The target is a bacterial four helix bundle protein.

Target sequence: MKSNIVKDKSFDFAIRIVKLYQYLCVEKKEFTLSKQLLRSGTSIGAMVREAEHAESKNDFIHKFAIAQKEANESVYWLELLKATDYLNEKQFETIYNDAISILKLITSILKTTKQQLTIN

Starting binder sequence: SEADRRRARLLERFARLFRANGIIDSFEDGDDNSRDDAGLSSAQKERAYRELMAIVRELLATD

Every structure and binding outcome here is predicted by computation, and none is measured.

Problem: With the starting binder as the baseline, what do R7G, Y49R and L59V do together?

Solution: The variant is far less likely to bind, by the model, and is dropped. In the baseline, binder Arg7 hydrogen-bonds to target Tyr21, binder Tyr49 rests on target Phe11 and Arg49, and binder Leu59 meets target Tyr21 and Leu38. The variant cannot be placed reliably on the target, so its contacts cannot tell us which edit matters most.

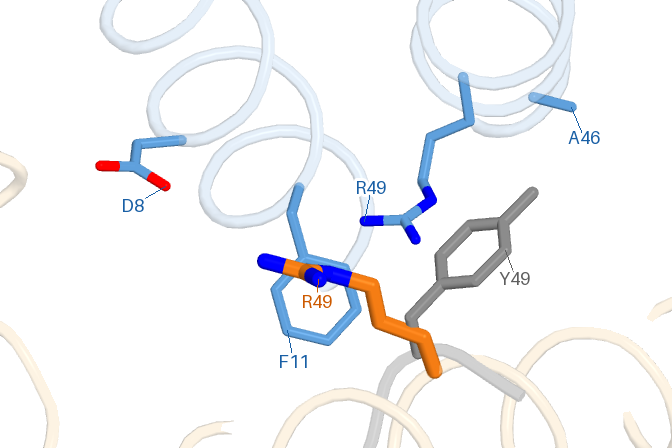
Y49R, with the old side chain in gray, the new one in orange, and target Asp8, Phe11, Ala46 and Arg49 in blue. Dashes in these pictures mark polar contacts in a single prediction; a bond that most other predictions lack is treated as absent in the text.

Problem: What about A61Q, in the binder's tail?

Solution: Predicted binding is about the same, and Ala61 stays. Alanine and glutamine both only graze target Lys35.

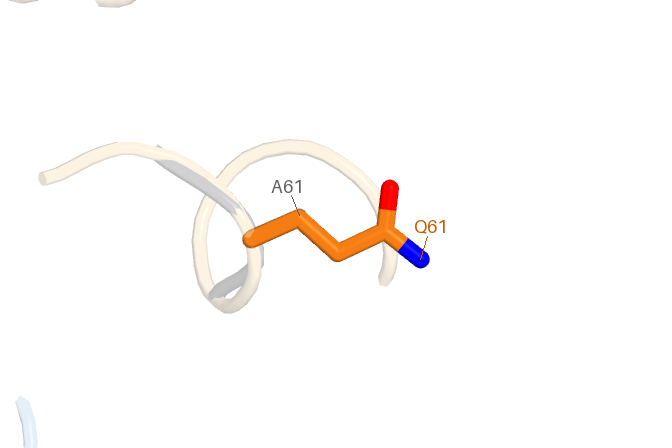
A61Q, with no target residue near enough to draw.

Problem: How do G30D and D37T fare in the loop between the binder's helices?

Solution: They are expected to help, and both enter the baseline. Neither old residue has a steady contact. Now binder Thr37 lies against target Phe11 and hydrogen-bonds to target Asp12, while binder Asp30 brushes target Arg16. Binder Ile24 and Phe27 also gain contacts with target Lys19. Removing a negative charge beside target Asp12 may let the loop settle, though neither edit is tested alone.

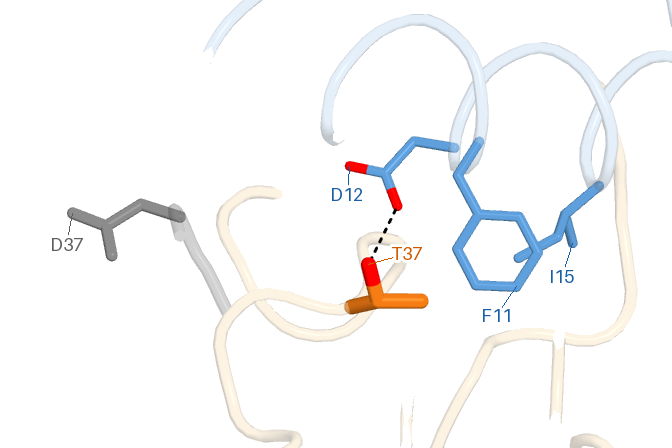
D37T near target Phe11, Asp12 and Ile15, with the old binder laid onto the new pose.

Problem: What happens when Y49A removes a ring from the binder's second helix?

Solution: The model sees little difference, and the baseline keeps Tyr49. Alanine still touches target Phe11 and Arg49, and binder Lys45 joins it on Phe11. The ring appears dispensable.

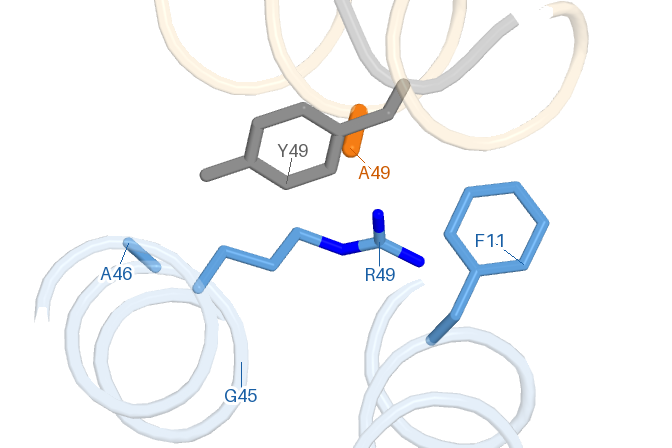
Y49A beside target Phe11, Gly45, Ala46 and Arg49.

Problem: Farther along that helix, what comes of L52Y with L60E?

Solution: This pair is expected to hurt badly and is set aside. Binder Leu52 sits against target Phe11 and Val18, whereas tyrosine finds no lasting contact. Binder Leu60 touches target Lys35, Leu38 and Arg39, but glutamate keeps only Arg39. Tyrosine may be too bulky and glutamate too polar for these sites, although their effects cannot be separated.

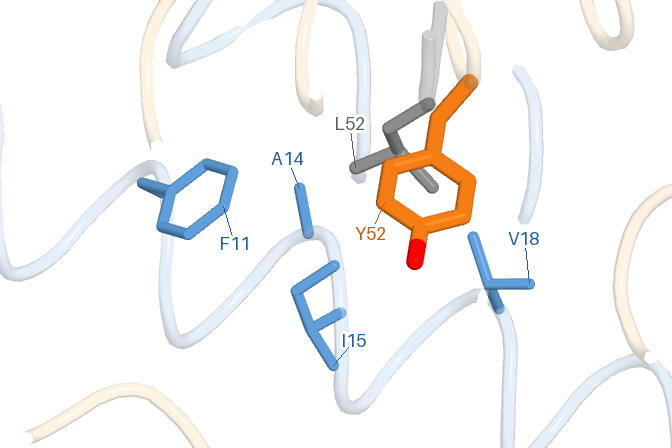
L52Y with target Phe11, Ala14, Ile15 and Val18.

Problem: Suppose D30G is combined with Y49R. What follows?

Solution: Binding becomes less likely, by the model, so the baseline stands. Binder Gly30 gives up a faint contact with target Arg16. The binder's new Arg49 still meets target Phe11, but brings its positive charge close to the target's own Arg49. Since alanine is tolerated here, repulsion is a likelier cause than loss of the ring, though the glycine may also contribute.

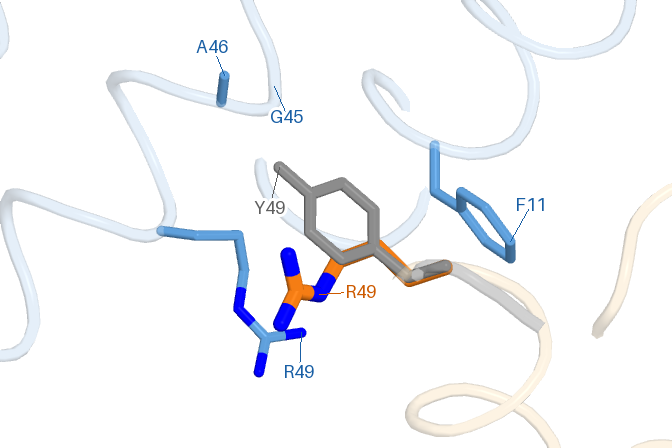
Y49R facing target Phe11, Gly45, Ala46 and Arg49.

Problem: What does L60R do on its own?

Solution: It is expected to hurt, and Leu60 remains. The leucine lies along target Lys35, Leu38 and Arg39, with a backbone hydrogen bond to Lys35, while arginine merely skims target Arg39 and Ser43. With the glutamate variant in mind, this suggests that the site prefers a hydrophobic side chain to either charge.

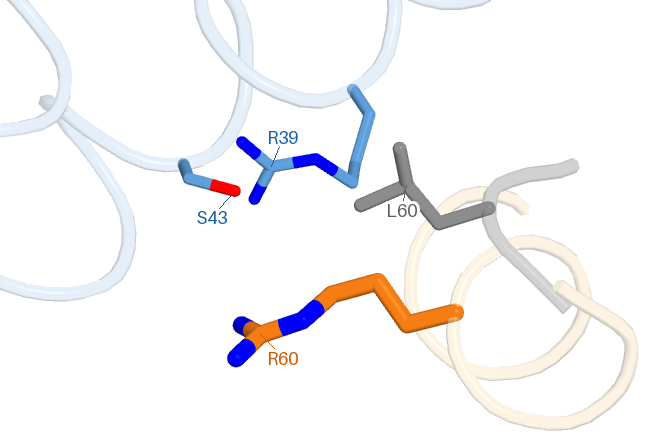
L60R near target Arg39 and Ser43, with the old binder overlaid on the new pose.

Problem: How does the binder respond to F14M, D31I and S42E?

Solution: By the model it is more likely to bind, and this variant becomes the baseline. Where binder Asp31 has no stable partner, Ile31 nestles against target Lys90, Gln91 and Thr94 and makes a backbone hydrogen bond to target Arg16. Binder Asp32 also gains a salt bridge to target Lys90. Binder Met14 keeps the phenylalanine's contact with target Val18, and binder Glu42 approaches the like charge of target Asp8. The contacts point to Ile31, but the result belongs to all three edits.

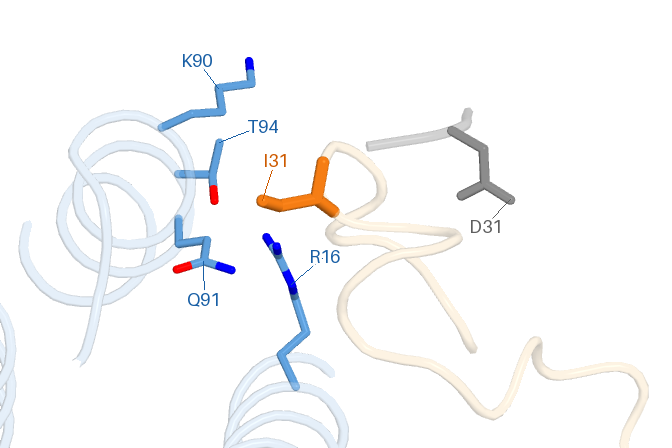
D31I among target Arg16, Lys90, Gln91 and Thr94, with the old binder laid onto the new pose.

Problem: What is the effect of F27E together with E46L?

Solution: The model rates binding far less likely, and neither edit is kept. Binder Phe27 lies among target Lys19, Leu20, Tyr23 and Gln91, and glutamate holds none of them. Binder Leu46 cannot form the salt bridge that Glu46 makes with target Arg49. Either loss could matter.

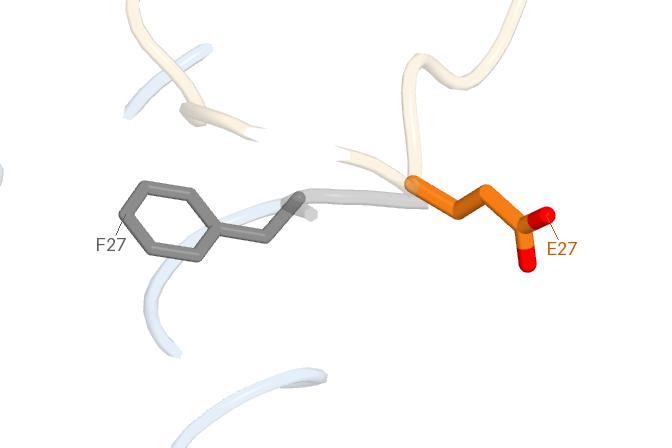
F27E, with the old binder overlaid on the new pose and no target residue close enough to draw.

Problem: And F27L alone, which keeps the position hydrophobic?

Solution: It is expected to hurt greatly, so Phe27 stays. Leucine only grazes target Leu20 and Gln91. Along the loop, binder Asp32 loses its salt bridge to target Lys90, and binder Asn33 its backbone hydrogen bond to target Arg16. The broad aromatic ring seems to anchor the loop in a way leucine cannot.

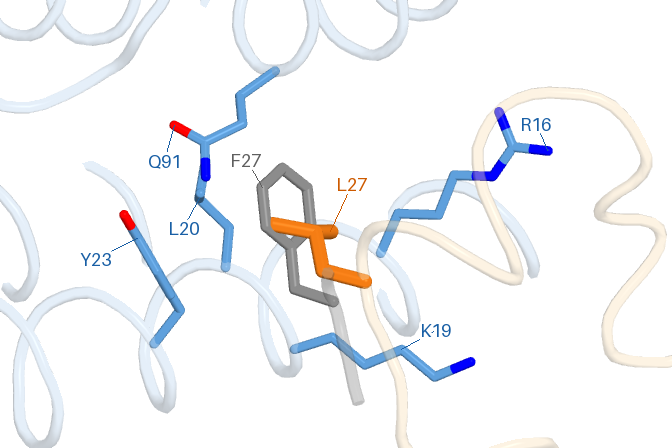
F27L with target Arg16, Lys19, Leu20, Tyr23 and Gln91.

Problem: Where do F27R and D36T leave the design?

Solution: They leave it much less likely to bind, by the model, and are discarded. Binder Arg27 holds none of the ring's contacts. Binder Thr36 touches target Asp12, giving up the aspartate's contact with target Ile15 and salt bridge to target Lys19. The leucine result makes the missing ring a plausible cause, without clearing D36T.

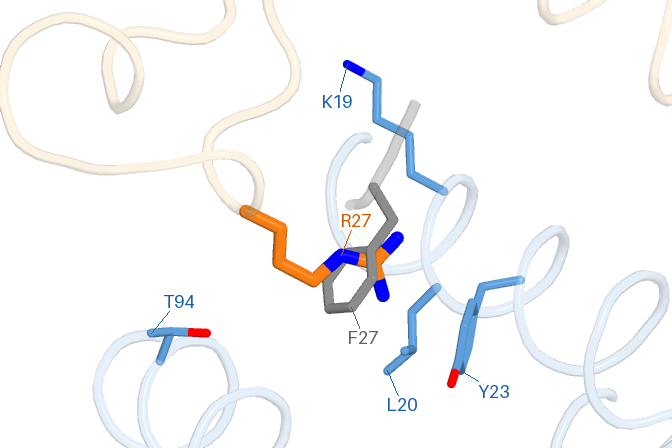
F27R near target Lys19, Leu20, Tyr23 and Thr94, with the old binder laid onto the new pose.

Problem: In the binder's first helix, what does F18V do?

Solution: This edit is expected to hurt severely and is not carried forward. Binder Phe18 covers target Ile15, Val18 and Lys19, whereas valine scarcely reaches Ile15. Valine is probably too short, and its branching next to the backbone also suits a helix poorly.

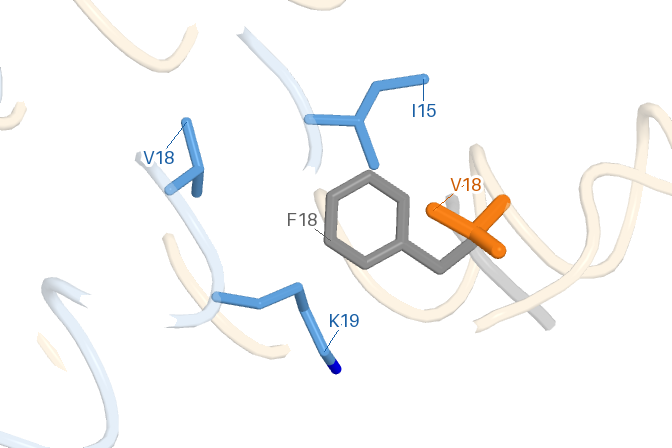
F18V opposite target Ile15, Val18 and Lys19.

Problem: Back in the loop, how does D36P fare?

Solution: The variant is more likely to bind, by the model, and takes over as the baseline. Binder Asp36 touches target Ile15 and pairs with target Lys19. Proline gives up that salt bridge but fits against target Asp12, Ile15 and Arg16. It may help by stiffening the loop and removing a negative charge near target Asp12.

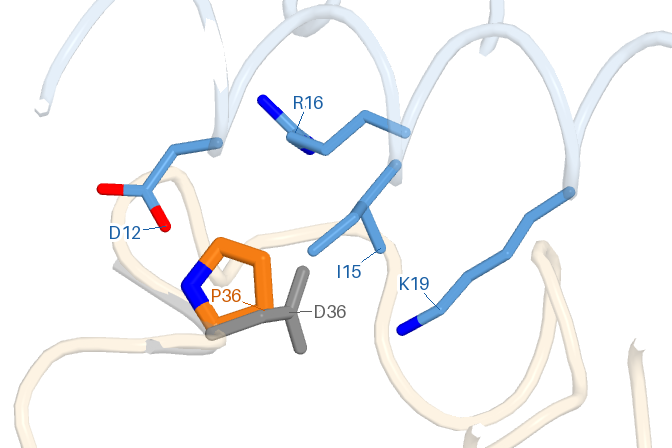
D36P beside target Asp12, Ile15, Arg16 and Lys19.

Problem: What should we expect from F18W, T37Y and E46Q?

Solution: Together they are expected to hurt a great deal, and the baseline holds. Binder Trp18 still covers target Ile15 and Val18. Binder Tyr37 keeps the backbone hydrogen bond to target Asp12 but loses threonine's side-chain bond. Binder Gln46 forfeits salt bridges to target Lys7 and Arg49. Lost polar contacts or added bulk could be responsible.

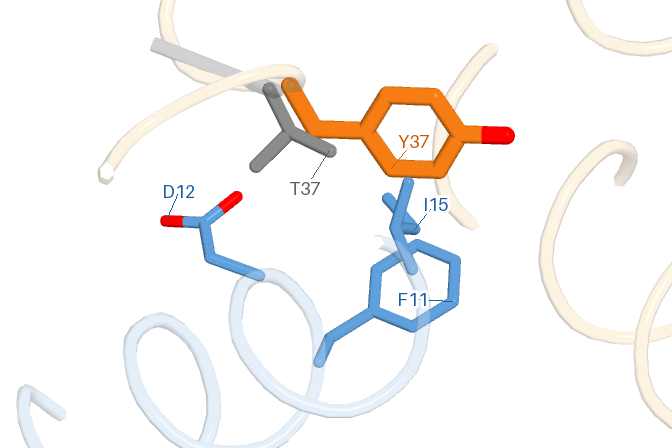
T37Y with target Phe11, Asp12 and Ile15.

Problem: What changes when Y49F removes just a hydroxyl group?

Solution: The predicted chance of binding hardly moves, and Tyr49 is retained. Phenylalanine keeps target Phe11 and Arg49 as partners and adds target Ala46, so the hydroxyl seems to contribute little.

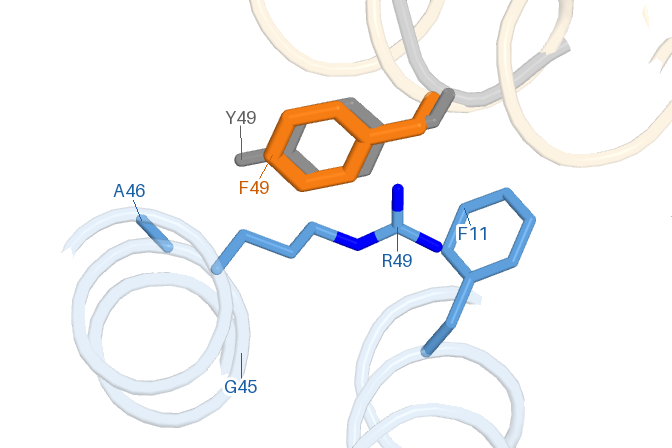
Y49F against target Phe11, Gly45, Ala46 and Arg49.

Problem: How about S34T in the binder's loop?

Solution: It is expected neither to help nor to hurt, so Ser34 stays. Serine brushes target Asp12, Arg16 and Asp98, and threonine sits more firmly on Asp98 with no evident benefit.

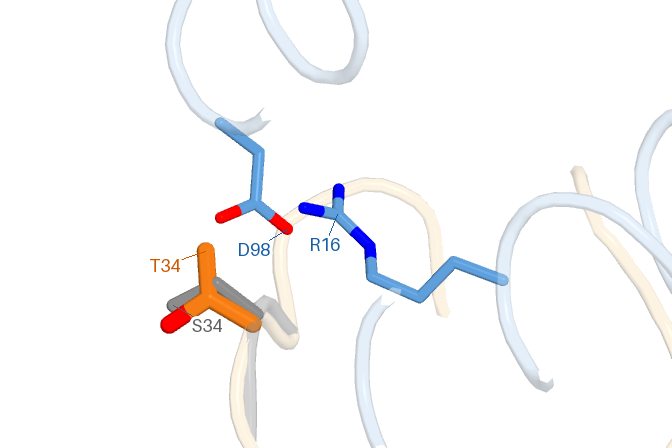
S34T near target Arg16 and Asp98.

Problem: What does a negative charge in the tail, A61E, bring?

Solution: The variant is about as likely to bind as the baseline, by the model, and is not adopted. Binder Ala61 now has a backbone hydrogen bond to target Lys35. Glutamate only skims that lysine and forms no salt bridge.

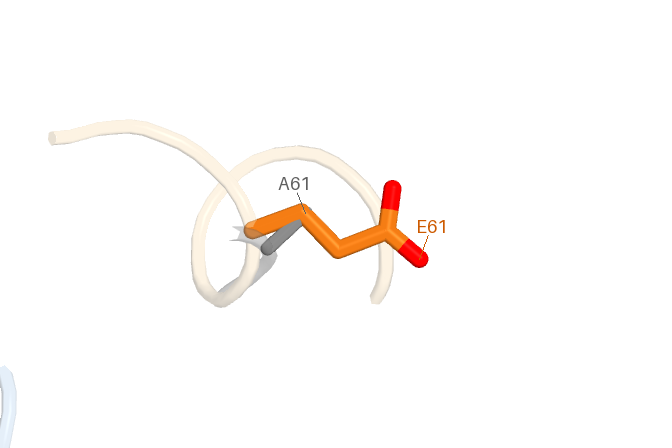
A61E, with no target residue within drawing distance.

Problem: What happens with I31D, N33D and P36A all in the loop?

Solution: Modelled binding is far less likely, and all three are dropped. Binder Asp31 and Asp33 lose the backbone hydrogen bonds to target Arg16, and the isoleucine's contacts with target Lys90, Gln91 and Thr94 vanish. Binder Ala36 retains only a light touch on target Asp12. This stretch seems to let go, though no single edit can be blamed.

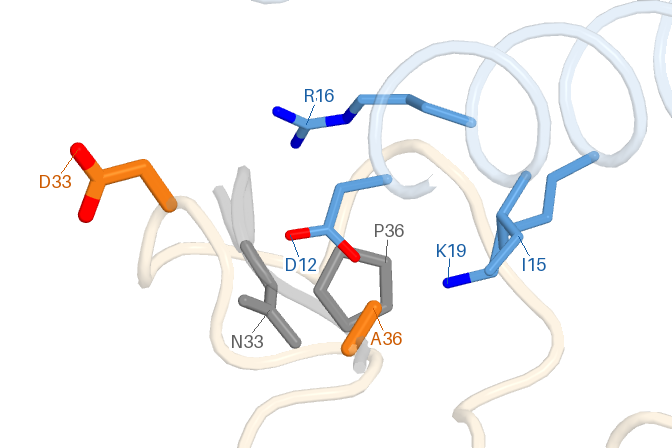
P36A and N33D with target Asp12, Ile15, Arg16 and Lys19.

Problem: How do F18L, S34T and Y49F combine?

Solution: Predicted binding is roughly level, leaving the baseline unchanged. Binder Leu18 holds target Ile15 and trades target Val18 for Lys19. Binder Thr34 meets target Arg16, and binder Phe49 again adds target Ala46. As those two edits each change little alone, leucine appears to have the reach at position 18 that valine lacks.

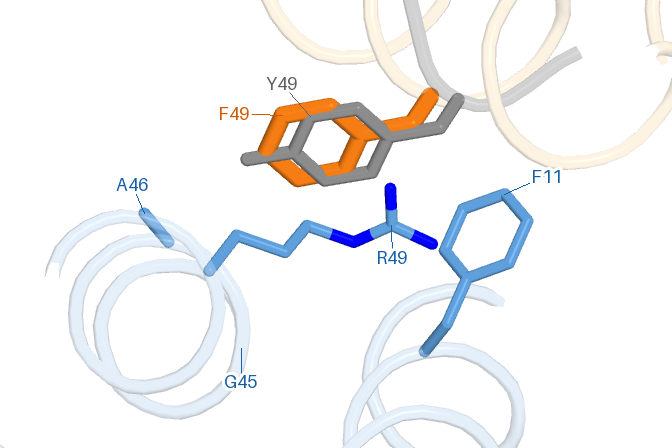
Y49F in this combination, with target Phe11, Gly45, Ala46 and Arg49.

The best design overall is the baseline set by D36P, which also carries F14M, G30D, D31I, D37T and S42E. By the model it is far more likely to bind than the start, and its interface is predicted with confidence.

Final binder sequence: SEADRRRARLLERMARLFRANGIIDSFEDDIDNSRPTAGLSEAQKERAYRELMAIVRELLATD

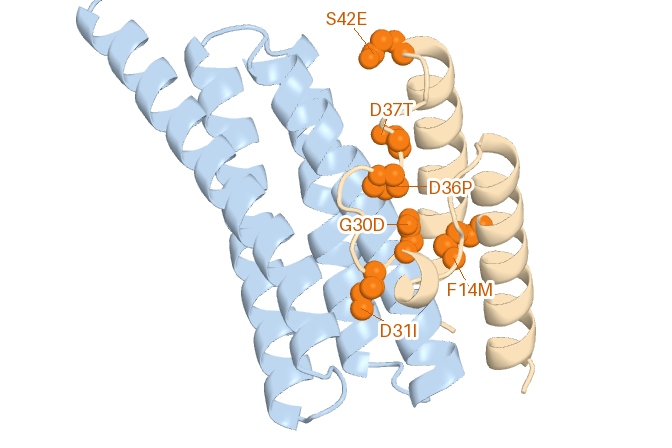
The whole final complex, with the target in pale blue, the binder in pale orange and the side chains that differ from the start as orange spheres.

Against this target, the predictions favor two helices with hydrophobic faces, joined by a loop that makes close contacts of its own. On the helices, they favor phenylalanine or leucine at binder position 18 over target Ile15, and binder Leu60 against target Leu38. Binder Leu52 on target Phe11 and Val18, and binder Glu46 pairing with target Lys7 and Arg49, also look worth keeping, though they are changed only alongside other edits.

In the loop, the clearest preferences are binder Phe27 against target Leu20 and Tyr23, and binder Pro36 against target Ile15 and Arg16. Combined edits also support a hydrophobic Ile31 on the binder by target Lys90 and Gln91, and a small, hydrogen-bonding Thr37 on the binder by target Asp12.

Binder positions 34, 49 and 61 allow some freedom, although arginine at 49 appears only in variants predicted to be worse. The predictions argue against replacing the ring at 27, shrinking 18 to valine, placing a charge at 60, or returning aspartate to 31, 36 or 37.